Side-chain replacements in a nanobody against a Cytophagales DUF1905 domain-containing protein

Target, a DUF1905 domain-containing protein from Cytophagales: MITFTSTLQKFQKKGEKSGWTYIEISAANANKLKPGTKVSFRVRGTLDGHKIEKTSILPMGEGQFILPFNASMRKGTGKTVGEKVKVSLELDERKLQLSADLIACLEDEPAALKFFKSLPPSHQQYFSKWIDGAKTIETKTKRITVTVMACAKQMGYGEMMRAYRDGVIQ

Starting nanobody, numbered sequentially along the chain rather than by an antibody scheme: QVQLQESGGGLVQAGGSLRLSCAVSGITVSDAFMYWYRQAPGKQRELVAIITPDGRINYADSAKGRFTISRDNTKNTVYLQMDNLKPEDTAVYYCNAFYDYFDYWGQGTQVTVSS

Backbone model:
């Protein structure tokens, strides 16, 4: 378990309204988490008490990493760019598990199941985590339905999420 | 659907050059963290080069001074120019995109550098 305080930073792309909020992880801290690693790996811990698990950190070269700071983390911490976050992390090598409800629904739609199973395990996990992040049964059921529809149309998670946000799939 | 397709690999003599391409569909390369990784036989996959959404570039020590990452936003394509190739550069090279909090991988292209 490593603990440090970091100021939230943002990559800005000129002329774009989208950007990445992130937490910097020094080479020294990354090495304590997983010695000698040069590829992304998963961590668990807390951000200002907000729990995270099986969360990818990304290499930035020279042994440095970043932790992308997503909407769930923003909501859970109440923090934005320029604010400080207390970070506690440890390596998370636990197996990724898929939502049983999602698998059951995919088994009823062969084209969707075939596409879903063709995805790398990390891709499968994004769908599953989105579904299990629902606070109500109604939202969870909607997310399963949207996922099965997207998979039947051979849409990956990112494409599905854009379509869902734009009202193209519901 | 998001797809990444590497091309430009092959057999080359030591000291030669290759340019790898990663054609991307389904996402915009300038909105993603774009990576080149490589994996030699019997070794772990390792970072080669990064270009961030805001255009920052970094390289692994083994690539500095010999390899150049770039992107062409009009073709939605990322490149890896590899110069002064060495037998140690022999590997499968993978394009990777991190976009909207998700990783996308290509299938890889083989680069073989003969002595």
């Amino acid at each position: 378990m490593i603990t440090f305080t970091s100021t939230l930073q943002k990559f800005q792309k000129k002329g774009e309204k989208s950007g990445w909020t992130y937490i910097e992880i020094s080479a020294a801290n990354a090495n304590k988490l997983k010695p000698g690693t040069k590829v992304s790996f998963r961590v668990r811990g807390t951000l200002d008490g907000h729990k995270i698990e099986k969360t990818s950190i990304l290499p930035m070269g020279e042994g440095q990493f970043i932790l992308p700071f997503n909407a769930s983390m923003r909501k859970g911490t109440g923090k934005t760019v320029g604010e400080k976050v207390k970070v506690s992390l440890e390596l998370d090598e636990r197996k990724l598990q898929l939502s049983a409800d999602l698998i059951a629904c995919l088994e009823d739609e062969p084209a969707a199941l075939k596409f879903f199973k063709s995805l790398p395990p990390s891709h499968q996990q994004y769908f599953s985590k989105w579904i299990d992040g629902a606070k109500t049964i109604e939202t969870k059921t909607k997310r399963i339905t949207v996922t099965v529809m997207a998979c039947a149309k051979q849409m990956g998670y990112g494409e599905m999420m854009r379509a869902y946000r734009d009202g193209v799939i519901q | 659907q998001v797809q990444l397709q590497e091309s430009g690999g092959g057999l080359v003599q030591a000291g030669g050059s290759l340019r790898l391409s990663c054609a991307v569909s389904g996402i915009t390369v300038s909105d993603a963290f774009m990576y080149w990784y490589r994996q030699a036989p019997g070794k772990q996959r390792e970072l080669v080069a990064i270009i961030t959404p805001d255009g920052r570039i970094n390289y692994a020590d083994s690539a500095k001074g010999r390899f150049t990452i770039s992107r062409d936003n009009t073709k939605n394509t990322v490149y890896l120019q590899m110069d002064n190739l060495k037998p140690e550069d022999t590997a499968v090279y993978y394009c990777n995109a991190f976009y909207d909090y998700f990783d996308y991988w290509g299938q890889g292209t083989q680069v073989t550098v003969s002595s």

All structures and outcomes described here are computational predictions, and none has been confirmed by experiment.

The complex formed by the target and the binder bearing F102L is predicted to be tighter than the starting one. In CDR3, Phe102 packs against target Ser122, His123, Tyr126 and Tyr157, and its backbone hydrogen-bonds to Tyr126. Leu102 keeps no persistent contact in this model, so the contacts do not explain the gain. This mutant becomes the current lead.

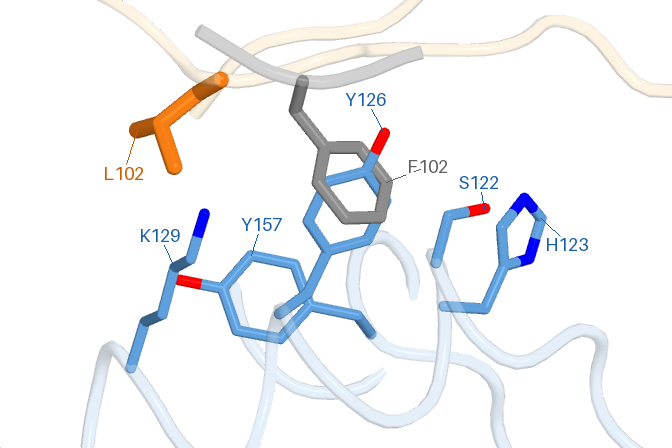
F102L beside target Ser122, His123, Tyr126 and Tyr157, with the old side chain in gray, the new one in orange and target residues in blue. These views use one predicted model apiece and draw its polar contacts as dashes; the text goes by what most predictions agree on, which may be fewer bonds.

The replacement D54L is predicted to destabilize the complex greatly. Asp54, in CDR2, lies against target Phe11, whereas the leucine mutant cannot be placed on the target with confidence. Leucine might seem a natural partner for an aromatic ring, but this loop may depend on a short, polar side chain. Asp54 stays.

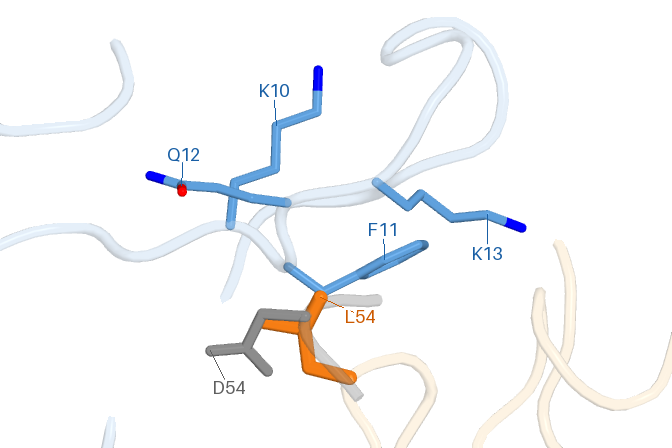
D54L near target Lys10, Phe11, Gln12 and Lys13.

With F98M, the binder is expected to end up binding worse. Phe98, in CDR3, rests on target Leu58 and Pro68. Methionine keeps Leu58 and reaches Trp20 but gives up Pro68, which suggests that a flexible chain covers this hydrophobic surface less well than a flat ring. The current lead is unchanged.

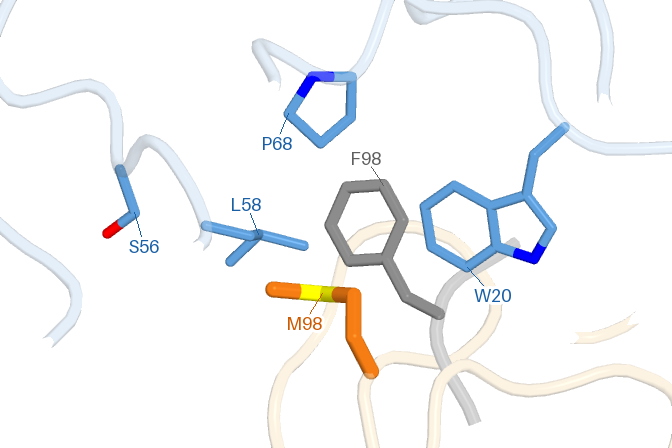
F98M among target Trp20, Ser56, Leu58 and Pro68.

Against the target, F98S makes for a far worse binder in the prediction. No reliable bound arrangement emerges to compare with the packing of Phe98 on target Leu58 and Pro68. Serine is small and polar, and probably leaves that surface uncovered. The replacement is dropped.

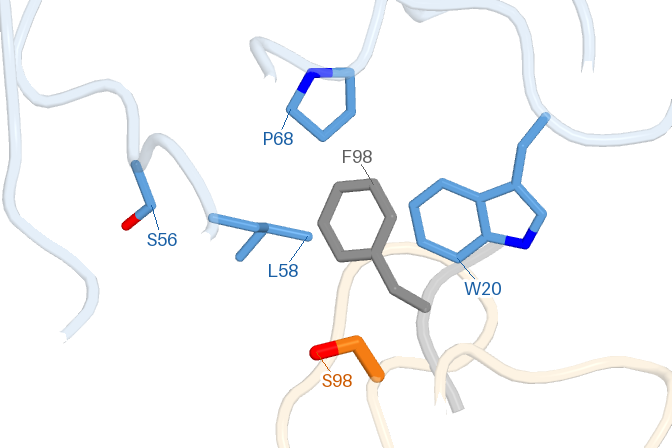
F98S with target Trp20, Ser56, Leu58 and Pro68.

In predicted binding, the mutant combining F98Y and Y101F in CDR3 is improved. Tyr98 retains the contacts of phenylalanine with target Leu58 and Pro68 and adds Trp20. Phe101 keeps those of tyrosine with target Pro68 and Asn70 and adds Phe69. Both positions stay aromatic and plausibly fit the hydrophobic patch more fully, although the gain cannot be assigned to either alone. Both replacements enter the current lead.

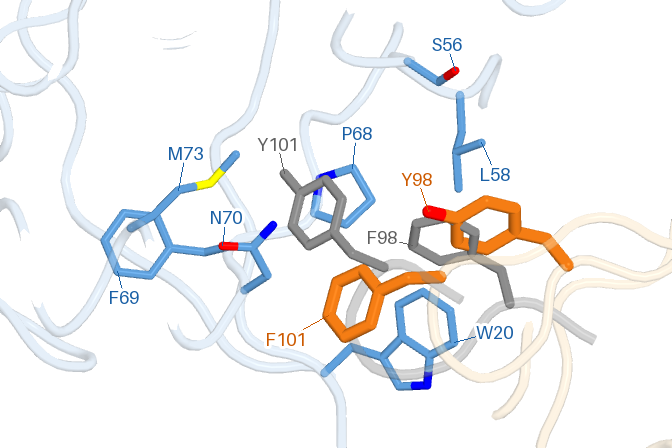
F98Y and Y101F with target Trp20, Leu58, Pro68, Phe69 and Asn70.

The complex with the binder bearing F33N and L102K is likely much looser than with the current lead, according to a model that finds no dependable placement for it. In the lead, Phe33 of CDR1 packs against target Phe11, Trp20, Met60 and Ile66, and Leu102 now touches target Tyr126. Putting polar or charged groups on these nonpolar surfaces is probably costly, but either replacement could be responsible. Neither is kept.

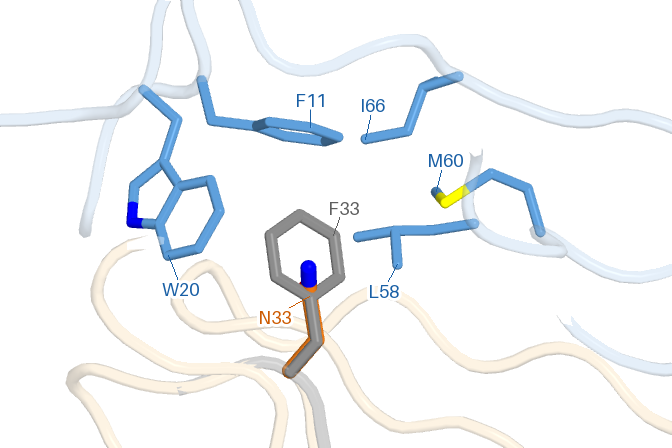
F33N, with the mutant laid onto the earlier design's pose, among target Phe11, Trp20, Met60 and Ile66.

Together, N58D and Y104L are computed to destabilize the complex severely, leaving its geometry uncertain. Asn58, in CDR2, hydrogen-bonds to the backbone of target Met60 and lies against Gly61, while Tyr104, in CDR3, packs on target His123. Aspartate lacks the amide hydrogen-bond donor and would bring negative charge near target Glu62, and leucine removes a ring from His123. Either could contribute, and both are discarded.

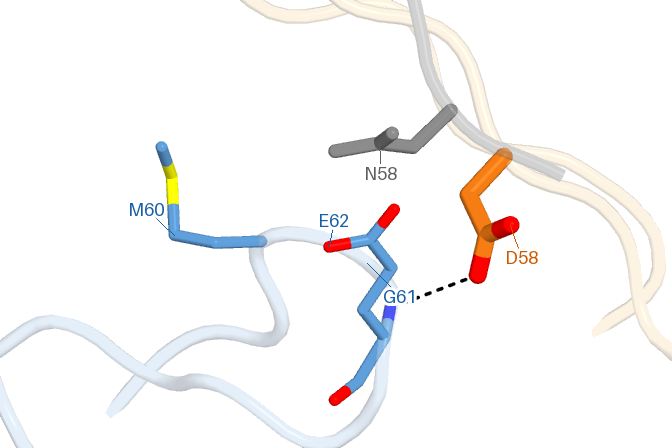
N58D next to target Met60, Gly61 and Glu62.

As for D54E with R56S, the binder is predicted to bind far worse, and no trustworthy complex is obtained. In the current lead, these CDR2 residues meet a target loop, Asp54 at Phe11 and Gln12, and Arg56 at Phe11. Glutamate preserves the charge but is longer, while serine removes most of the side chain that lies on the ring. Their effects cannot be separated, and the lead stands.

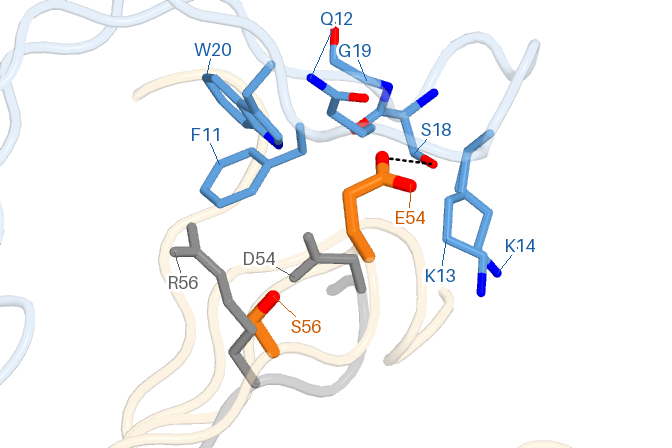
D54E and R56S beside target Phe11, Gln12, Lys13 and Trp20.

Pairing Y98F with L102F, which restores two starting residues, makes for a worse predicted binder. Phe98 holds target Leu58 and Pro68 but loses Trp20. Phe102 adds target Tyr157 to the Tyr126 contact made by leucine, and elsewhere binder Phe33 loses target Met60. The result agrees with the earlier gains, though it isolates neither position. Tyr98 and Leu102 are retained.

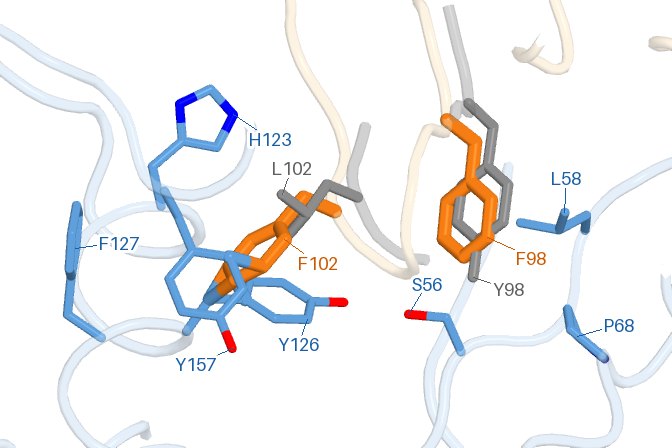
Y98F and L102F with target Leu58, Pro68, His123, Tyr126 and Tyr157.

Modelled binding of the mutant carrying S30Y and Y99E is impaired. Position 30, in CDR1, only grazes target Lys13 as either serine or tyrosine. In CDR3, Tyr99 has no lasting target contact, and Glu99 just brushes Trp20. Elsewhere, binder Arg45 gains target Val39, while binder Phe101 loses target Phe69. The cost may therefore be indirect, perhaps through a shift in CDR3. The pair is not carried forward.

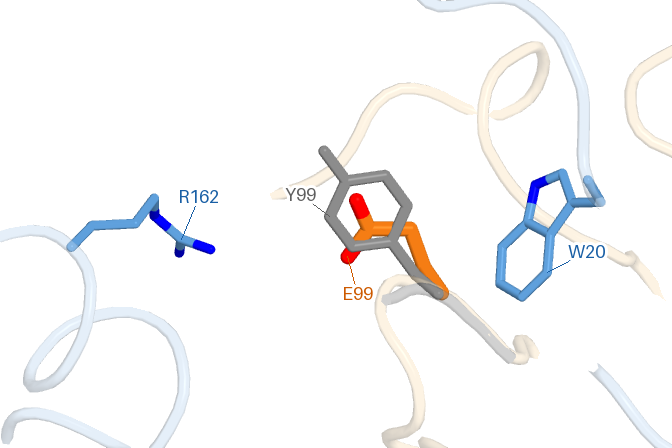
Y99E near target Trp20 and Arg162.

The complex with the binder bearing R56K is predicted to be about as tight as with the current lead. Arg56 packs on target Phe11, whereas Lys56 forms no consistent contact. That packing thus appears dispensable, at least when a long, positive side chain remains. With no clear gain, Arg56 is kept.

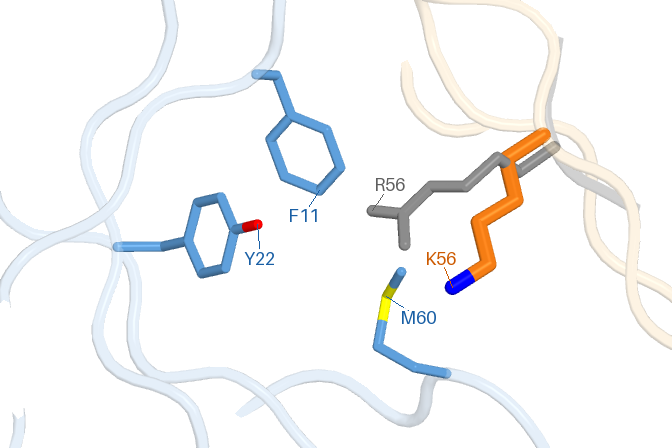
R56K with target Phe11, Tyr22 and Met60.

The replacement F101M destabilizes the modelled complex. Phe101 spans target Pro68, Phe69 and Asn70, but methionine holds only Asn70. As at binder position 98, methionine loses Pro68, suggesting that hydrophobicity alone is insufficient and that the broad face of a ring matters. Phe101 remains in the current lead.

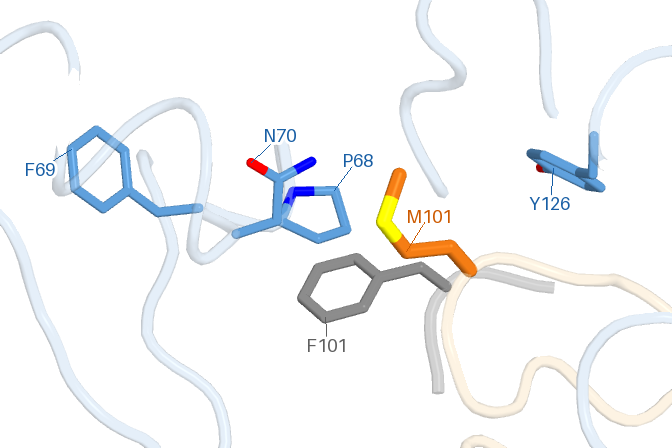
F101M beside target Pro68, Phe69, Asn70 and Tyr126.

Given N58S and Y104G together, the binder is expected to bind worse. Ser58 preserves the hydrogen bond to the backbone of target Met60 but loses the packing of asparagine on Gly61. Gly104 gives up the contact of tyrosine with target His123 and scarcely reaches Tyr126. Binder Gln1 newly touches target Gly156. Lost packing at either shortened residue could account for the decline, and neither replacement is adopted.

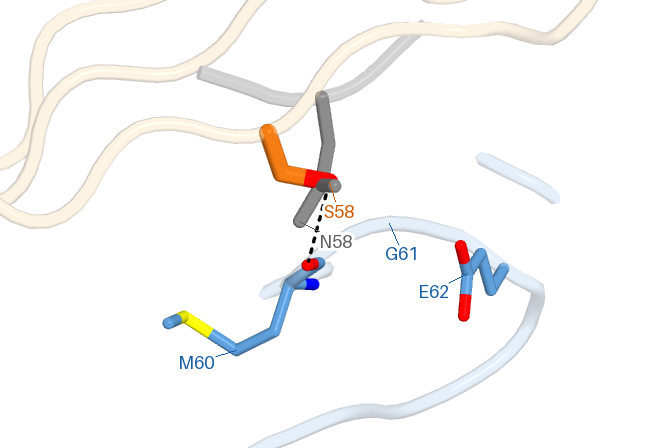
N58S alongside target Met60, Gly61 and Glu62.

Against the target, L102V is predicted to make a worse binder. Leu102 packs on target Tyr126, while the shorter, β-branched valine has no stable contact. Farther away, binder Asp31 trades its salt bridge with target Lys13 for a backbone hydrogen bond to Trp20, and binder Arg45 gains target Val39. Since leucine also outperforms phenylalanine, shape or loop conformation may matter more here than the extent of contact. Leu102 stays.

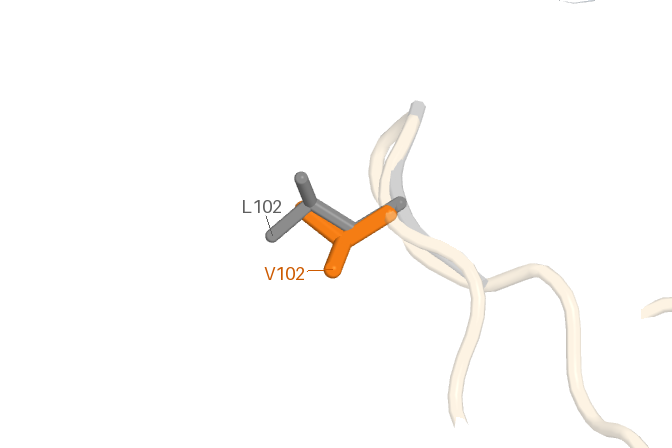
L102V, with the earlier binder laid onto the new pose and no target residue close enough to be drawn.

Computed binding of the mutant with D54T and F101N is badly impaired, and its position on the target is unresolved. Threonine removes the charge of Asp54, which lies against target Phe11 and Gln12. Asparagine removes the ring that covers target Pro68, Phe69 and Asn70. Each position has already proved sensitive when changed alone, so both may contribute. The current lead is retained.

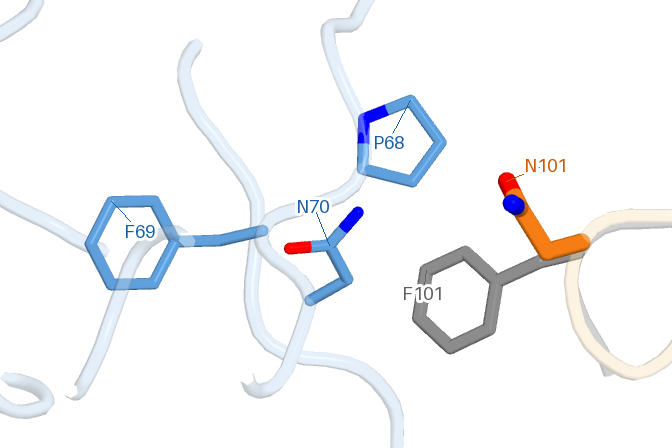
F101N, with the mutant laid onto the earlier design's pose, near target Pro68, Phe69 and Asn70.

The complex with the binder bearing P53E and D103Q is predicted to be tighter than with the current lead. In CDR2, Pro53 only skims target Lys13, whereas Glu53 hydrogen-bonds to Trp20. In CDR3, Gln103 keeps the backbone hydrogen bonds of aspartate to target His123 and Tyr126, and its longer, neutral side chain adds one to Ser40. In the framework, binder Tyr37 gains target Pro59, and Arg45 gains Val39. The new hydrogen bonds plausibly help, although neither replacement is tested alone. Both are carried forward.

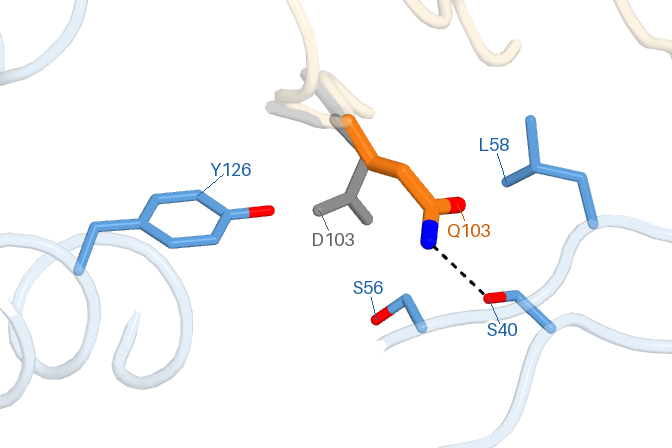
D103Q with target Ser40, Ser56, Leu58 and Tyr126.

This mutant, with P53E, F98Y, Y101F, F102L and D103Q, is the best design overall. It is predicted to bind far better than the starting nanobody, with moderate confidence in the modelled interface.

Final sequence: QVQLQESGGGLVQAGGSLRLSCAVSGITVSDAFMYWYRQAPGKQRELVAIITEDGRINYADSAKGRFTISRDNTKNTVYLQMDNLKPEDTAVYYCNAYYDFLQYWGQGTQVTVSS

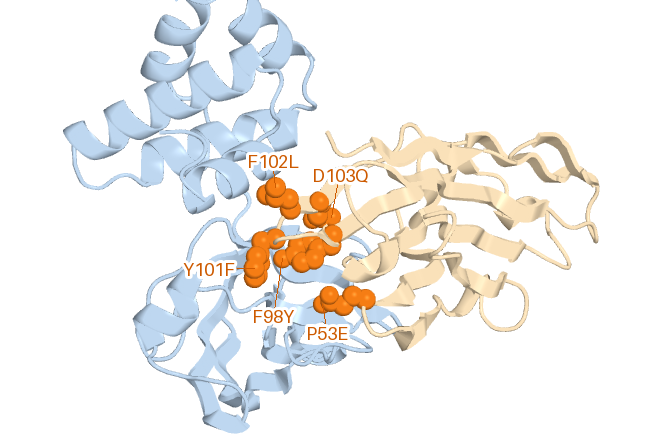
The whole final complex, with the target in pale blue, the binder in pale orange and side chains that differ from the start as orange spheres.

For this target, the predictions favor aromatic rings over the hydrophobic surface formed by its strands and adjoining loops. Binder Tyr98 covers target Trp20, Leu58 and Pro68, and binder Phe101 covers Pro68, Phe69 and Asn70. Binder Phe33 lies on target Phe11, Trp20, Met60 and Ile66, though it is never changed alone. Beside the target's helical Tyr126 and Tyr157, leucine is preferred at binder position 102, while Tyr104 supplies a ring against target His123.

Around this core, the models favor well-placed polar groups on the binder: Asp54 at target Gln12, Asn58 at the backbone of target Met60, and Glu53 and Gln103 as a pair, reaching target Trp20 and Ser40. Position 56 accepts arginine or lysine. The final model also has salt bridges from binder Asp31, Glu46 and Lys64 to target Lys13, Lys38 and Glu62, respectively, and from binder Asp100 to target Arg162 and Arg165, none of them probed directly.

The predictions argue against methionine or serine at binder position 98, methionine at 101, phenylalanine or valine at 102, and leucine at 54. Every mutant that replaces Asp54 fares far worse. On the weaker evidence of paired replacements, they also discourage polar residues at 33, 101 and 102, and changing Asn58 while removing the ring at 104.